Edits to a minibinder against the MTTase N-terminal domain

The target was the MTTase N-terminal domain of tRNA-2-methylthio-N(6)-dimethylallyladenosine synthase from Magnetococcus marinus.

Target sequence: KHLYIKTFGCQMNSYDSTRMADLLGESHAFQSTDDPEKADLIILNTCHIREKAEDKLFSELGRLRPLAERGVILAVGGCVGQAEGRTIFSRAPYVRMVFGPQNYHKLPQMIQRALD

Starting binder sequence: SPPPVRFMVQIRKKSGKELFLEVDSNGEVILEYDGKPVPLSPEIKERIRELVEKGDMDQLFDLLEKVIEENQ

Modelled complex:
Amino acid sequence: KHLYIKTFGCQMNSYDSTRMADLLGESHAFQSTDDPEKADLIILNTCHIREKAEDKLFSELGRLRPLAERGVILAVGGCVGQAEGRTIFSRAPYVRMVFGPQNYHKLPQMIQRALD
Amino acid sequence: SPPPVRFMVQIRKKSGKELFLEVDSNGEVILEYDGKPVPLSPEIKERIRELVEKGDMDQLFDLLEKVIEENQ
């Protein structure tokens, strides 16, 4: 299975994205890809420190809609995910999960349990 | 601005129904399902806090599913 992570914003957010990829790779379920068309799981990792992070998130969710409708699991994490979770589900109902920035270590189990 | 949270997840199930769980920095537990609050006893709230702290998501989701099922 392949994992695509797109990171919005700061250096700390890029570090968290690397940690998520390592954790999911350690569970042996996912190998990273740079091509979202190859992904089985897409994570948009967000940071509220930068201006317009919300706008960029929704623009990217729109681009990914066809993949999600074909069965790719689309999840949003990080600070914008925590702050805007209900808005995300309302505007992008194809999103399967939103999780907060404190949950990264729990992500392998959450994916397995929450989405079956 | 809202207080930081200790744990937050929102899930859209295949049925279209949404599960929301939040444990805030004060330890307050909110569980919602299908847009409605799910009543939680103090004992269940404490168990949720324990499972979140341990990171035991399997037991956490087992408990959430049981509580939601019993509430319906």

All structures and changes in binding described here were predicted by computation, and none was observed experimentally.

The first candidate carried I11F/D62Y. Binder Ile11, on the first strand, had packed against target Ala114, and Asp62, on the second helix, had formed a salt bridge with target Arg113. Predicted binding was reduced, and no reliable complex was obtained. Crowding by phenylalanine or loss of the charge pair may have been responsible.

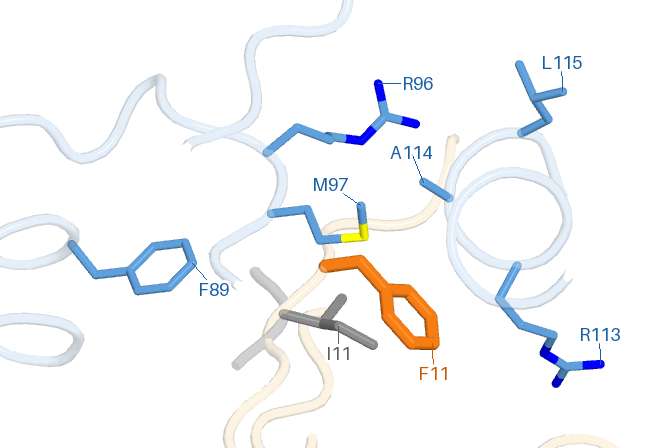
I11F near target Met97, Arg113 and Ala114, with the old side chain gray, the new one orange and target residues blue. Each close-up shows one of several predicted models, with close polar atoms joined by dashes; the text counts only contacts that most of the models share.

R12F/K14L replaced first-strand Arg12, which packed on target Phe89 and Pro93, hydrogen-bonded to their backbones and paired with the backbone of Arg96. The binder's loop residue Lys14 only grazed that arginine. Predicted binding was greatly reduced, and the binder's placement became uncertain. A phenylalanine side chain cannot donate arginine's hydrogen bonds, which may have contributed.

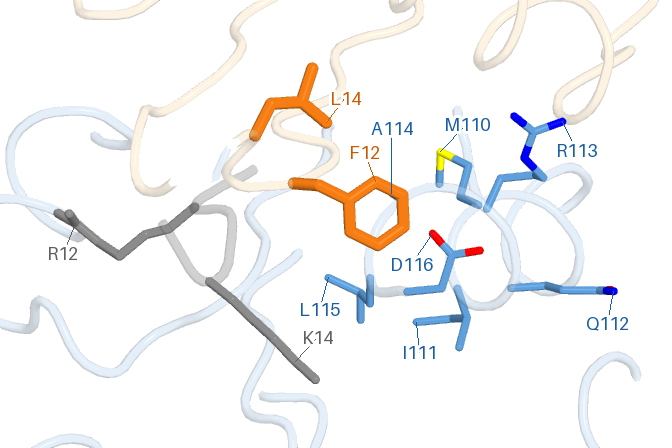
R12F/K14L overlaid on the working design's pose, with target Met110 through Asp116.

In F7L/F20M, the original Phe7 rested on target Asn103, while Phe20, on the binder's second strand, lay at the margin of target Arg86. The pair sharply reduced predicted binding and yielded no dependable pose. Removing both rings may have loosened the interface or the binder's own packing.

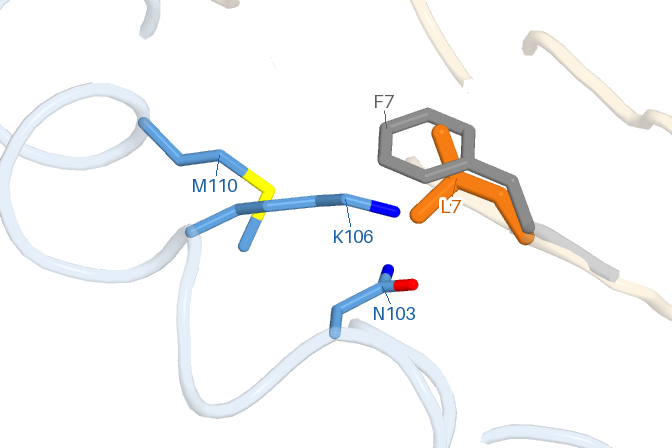
F7L overlaid on the working design's pose, with target Asn103, Lys106 and Met110.

Q10I/R12N altered Arg12 together with binder Gln10, which packed on target Phe89 and shared backbone hydrogen bonding with Val98. Predicted binding was reduced, with no trustworthy arrangement of the chains. Asparagine was probably too short to reach arginine's partners, although isoleucine could also have played a part.

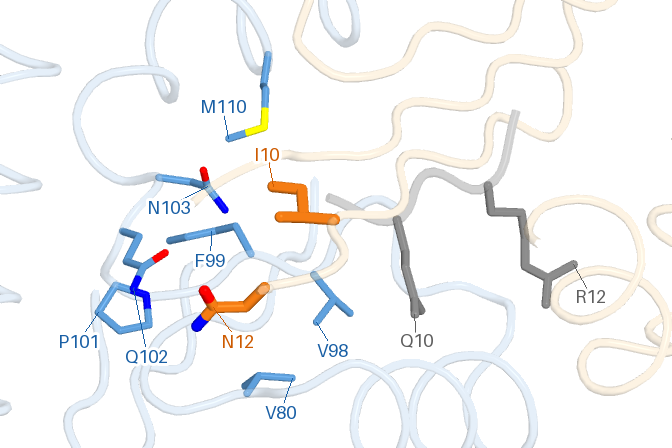
Q10I/R12N with target residues including Val98, Phe99 and Asn103.

R12Q/D58Q combined a change at Arg12 with one at second-helix Asp58, which formed a salt bridge with target Arg113 and hydrogen-bonded through its backbone to Gln109 and Arg113. A large reduction in predicted binding followed. The complex was too uncertain to assign contacts, leaving the cause unresolved.

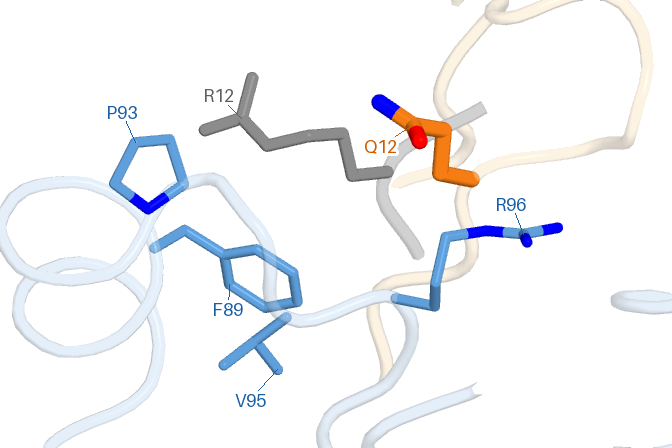
R12Q with target Phe89, Pro93, Val95 and Arg96.

M8F/Q10M changed neighbors on one face of the first strand. Met8 had packed on target Gln82 and Phe99, with backbone hydrogen bonds to Gly100 and Asn103, and Gln10 had touched target Phe89. Predicted binding was greatly improved, and this candidate became the working design. Phe8 added packing on target Val98 and Gly100, and Met10 spread across target Gly85, Arg86 and Phe89. Both kept their backbone pairing, though the Asn103 bond was absent, and binder Arg12 gained a bond to the target Val95 backbone. Glycines leave exposed surface that nonpolar side chains can cover, a plausible source of the joint gain.

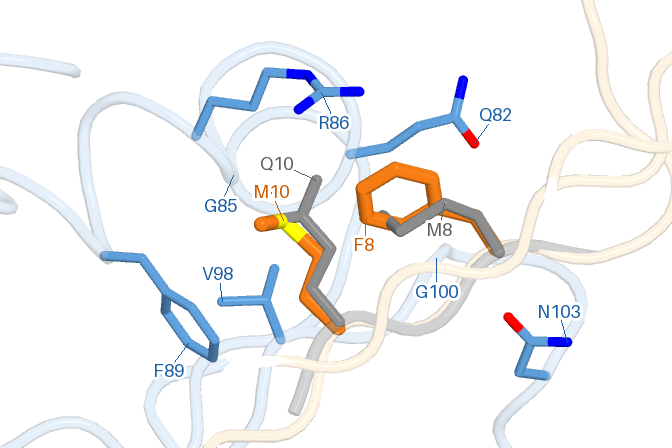
M8F/Q10M with target Gln82, Gly85, Arg86, Phe89, Val98 and Gly100.

R12Q/E65Y replaced Arg12, now bonded to the backbones of target Phe89, Pro93 and Val95, and second-helix Glu65, a salt-bridge partner of target Arg113. This reduced predicted binding. Gln12 kept the Pro93 bond and its Arg96 pairing but lost the Phe89 and Val95 bonds. Tyr65 bonded to the backbones of target Arg113 and Ala114, which apparently did not offset the lost salt bridge and arginine contacts.

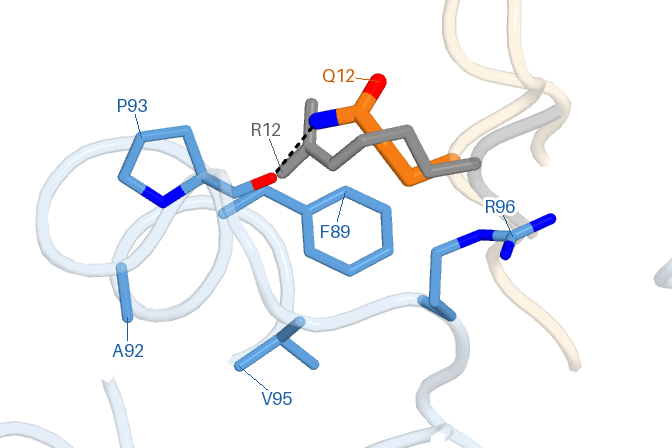
R12Q with target Phe89, Ala92, Pro93, Val95 and Arg96.

F8A/M10T substituted the binder residues covering target Gly100 and Gly85, respectively. Predicted binding was much reduced, and the binder could not be placed reliably. The short replacements presumably left those surfaces uncovered.

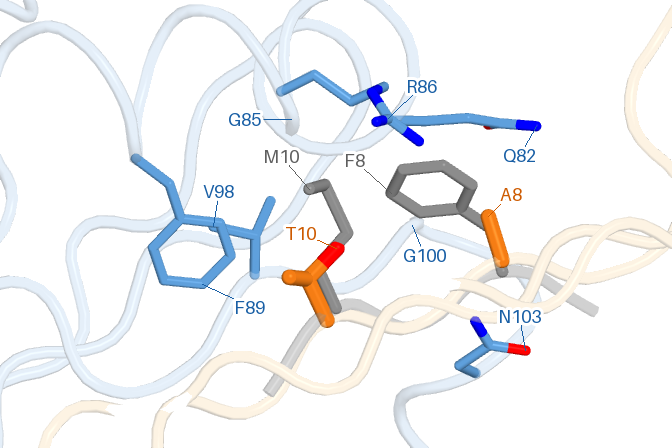
F8A/M10T with target Gln82, Gly85, Phe89, Val98 and Gly100.

R6P/D58N involved Arg6, in the binder's N-terminal loop, which only brushed target Gln102 and Asn103, and Asp58, still salt-bridged to target Arg113. Predicted binding improved, and both edits were carried into the working design. The Pro6 backbone accepted a hydrogen bond from target Asn103, while binder Pro4 gained packing on target Pro101 and binder Val5 a backbone bond to target Gln82. Asn58 gave up the salt bridge but packed on target Gln109 and Arg113, bonding to both through its backbone. Proline may have stiffened the loop in a useful shape, although neither edit was tested alone.

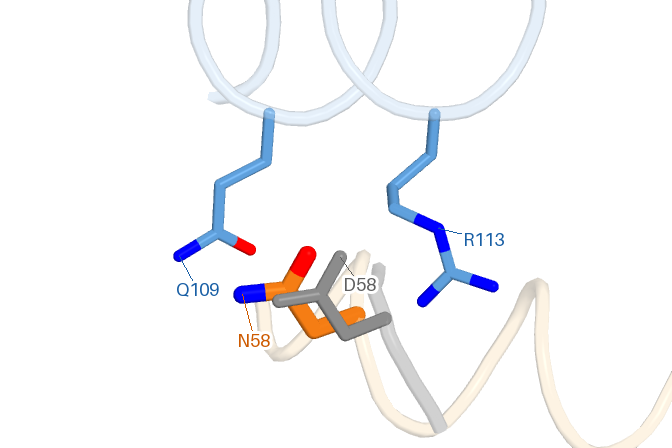
D58N with target Gln109 and Arg113.

R12Q/D56T returned to Arg12 and its bonds to the target backbone, adding binder loop residue Asp56, which scarcely contacted target Gln109. The reduction in predicted binding was large. Gln12 again lost the bonds to target Phe89 and Val95, and Thr56 remained peripheral. The repeated loss suggested a need for arginine's reach and multiple donors, but did not explain the larger penalty here.

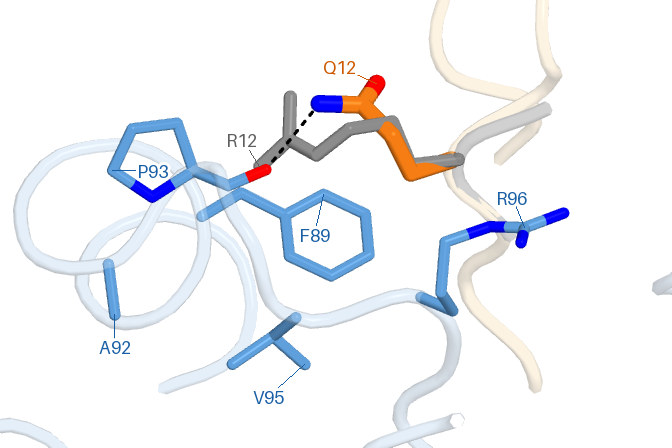
R12Q near target Phe89, Pro93, Val95 and Arg96.

In K13R/N58Q, binder Lys13 had lightly touched target Arg96 and Ala114, and Asn58 had nestled against target Gln109 and Arg113. Predicted binding was reduced. Arg13 stayed marginal and Gln58 retained only slight contact with target Arg113, suggesting that the longer amide fitted poorly. Binder Pro3 and Pro4 also lost contacts with target Gln82, Pro101 and Gln102.

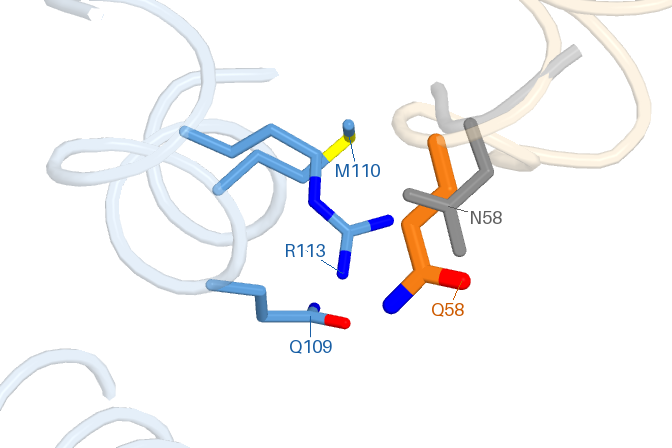
N58Q with target Gln109, Met110 and Arg113.

N58R/D62T changed Asn58 and Asp62, both facing target Arg113 from the binder's second helix. Together they reduced predicted binding. Arg58 kept the backbone bonds without the packing, Thr62 replaced the salt bridge with a hydrogen bond, and the same N-terminal contacts disappeared. Adding positive charge and removing negative charge beside a target arginine was probably unfavorable.

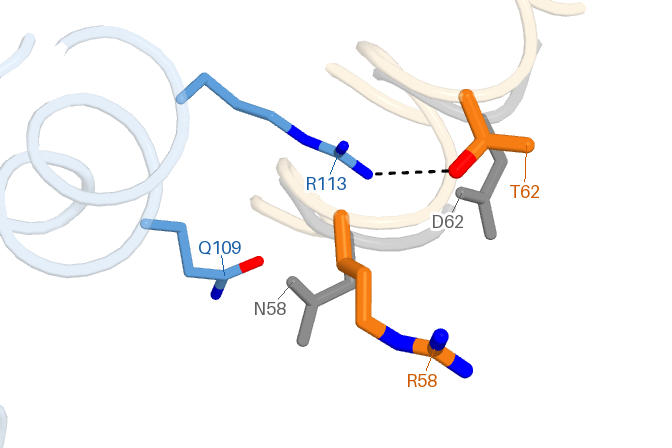
N58R/D62T with target Gln109 and Arg113.

M10G/F61W replaced Met10, lying across target Gly85, Arg86 and Phe89, and second-helix Phe61, packed on target Met110, Arg113 and Ala114. Predicted binding was again reduced. Gly10 retained only its backbone pairing, Trp61 lost target Met110, and the Pro3 and Pro4 contacts were absent. Binder Phe20 gained packing on target Gly85 and Phe89, perhaps an incomplete substitute for methionine.

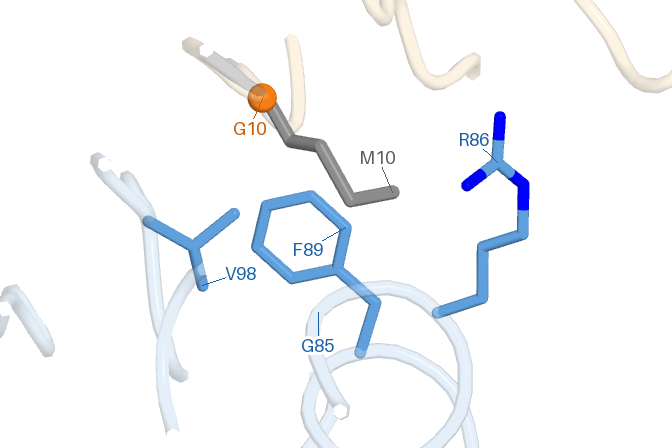
M10G with target Gly85, Arg86, Phe89 and Val98.

F8V/N58T put branched residues in place of Phe8, which covered target Gln82, Phe99 and Gly100, and Asn58, which packed on target Gln109 and Arg113. This greatly reduced predicted binding. Val8 kept its backbone bonds but packed only on target Gln82, Thr58 kept only a backbone bond to target Arg113, and the Pro3 and Pro4 contacts were lost. Strand pairing with so little packing appeared insufficient.

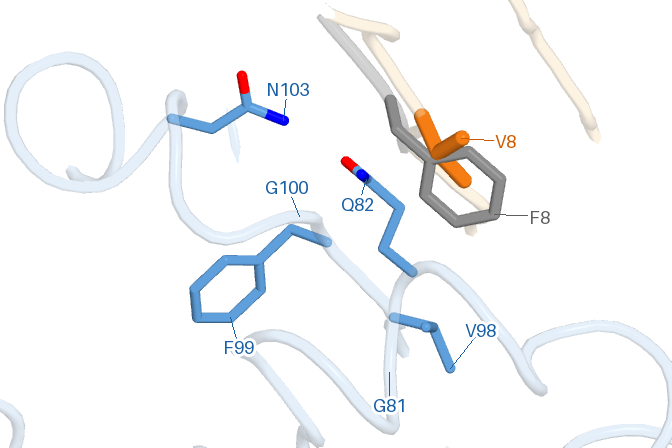
F8V with target Gln82, Val98, Phe99, Gly100 and Asn103.

Before F7R/K14R, binder Phe7 packed on target Asn103, Lys106 and Met110, and binder Lys14 touched target Asp116. The candidate showed strongly reduced predicted binding and no credible pose. K14R preserved charge, so the likelier cause was an arginine replacing a ring beside the target's lysine and methionine.

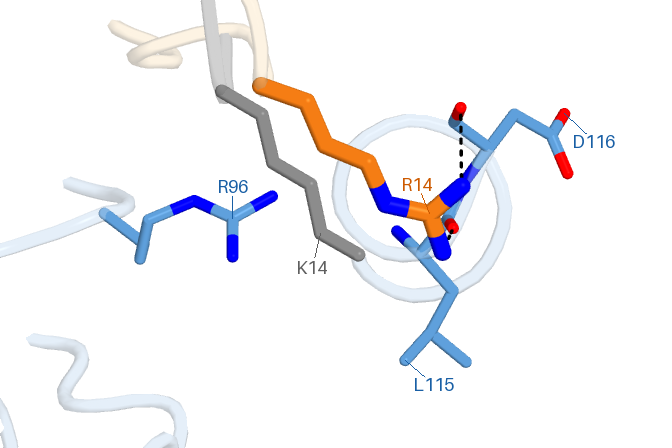
K14R with target Arg96, Leu115 and Asp116.

M10F/E32D changed Met10, on the target's Gly85 patch, and third-strand Glu32, salt-bridged to target Arg86. Predicted binding was greatly reduced. Yet Phe10 kept methionine's partners and added packing on target Val98, and Asp32 kept the salt bridge. The Pro3 and Pro4 contacts vanished, as in milder cases, so the contacts did not explain the size of the loss.

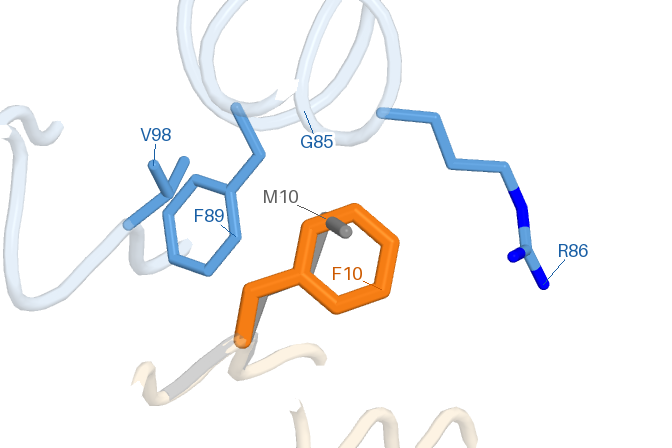
M10F with target Gly85, Arg86, Phe89 and Val98.

I11W/M57V replaced Ile11, packed on target Met97 and Ala114, and second-helix Met57, packed on target Lys106, Gln109 and Met110. The result was reduced predicted binding. Val57 retained its partners, whereas Trp11 lost target Ala114. As with phenylalanine earlier, a ring may have been too bulky here.

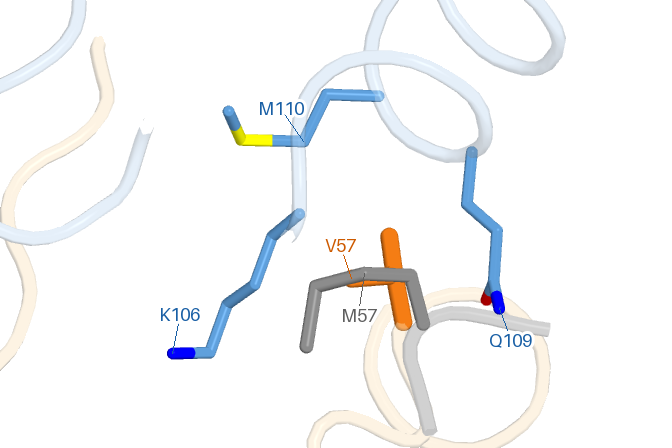
M57V with target Lys106, Gln109 and Met110.

V9E/I11V altered first-strand Val9, packed on target Met97 and Met110, and Ile11, on target Met97 and Ala114. Predicted binding was sharply reduced, leaving the binder's position in doubt. Burying a carboxylate between methionines was probably costly, and the shorter valine may have added a gap.

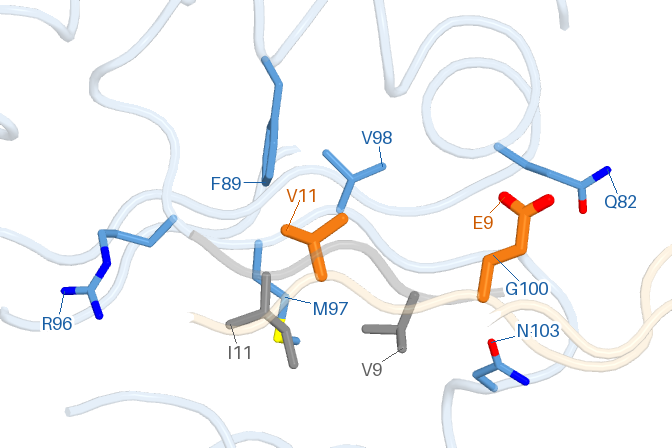
V9E/I11V overlaid on the working design's pose, with target residues including Arg96, Met97 and Val98.

The best design overall carried R6P/M8F/Q10M/D58N. Its predicted binding was greatly improved over the start, and its interface was modelled with confidence.

Final binder sequence: SPPPVPFFVMIRKKSGKELFLEVDSNGEVILEYDGKPVPLSPEIKERIRELVEKGDMNQLFDLLEKVIEENQ

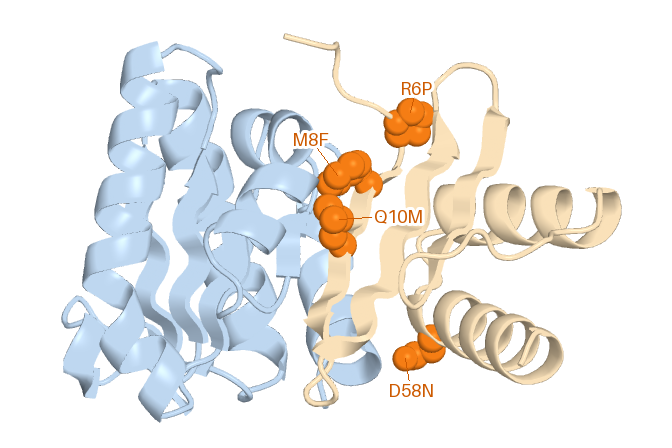
The final complex, with the target pale blue, the binder pale orange and side chains differing from the start shown as orange spheres.

Although paired edits left individual contributions uncertain, the predictions favored a binder strand whose positions 8, 10 and 12 paired with the backbones of target Gly100, Val98 and Arg96. On one face, they favored an aromatic ring at 8, a flexible methionine at 10 and arginine at 12 to reach the target backbone around Pro93. On the other, they favored Phe7 and the aliphatic Val9 and Ile11 against the surface formed by target Met97, Met110 and Ala114.

Around that strand, the preferred binder had proline at 6, nonpolar Met57 and Phe61, a compact asparagine at 58, and acidic residues at 62 and 65 facing target Arg113. The predictions argued against small side chains at 8 or 10, charges at 7 or 9, rings at 10 or 11, replacing Arg12, and removing the charge at 62 or 65.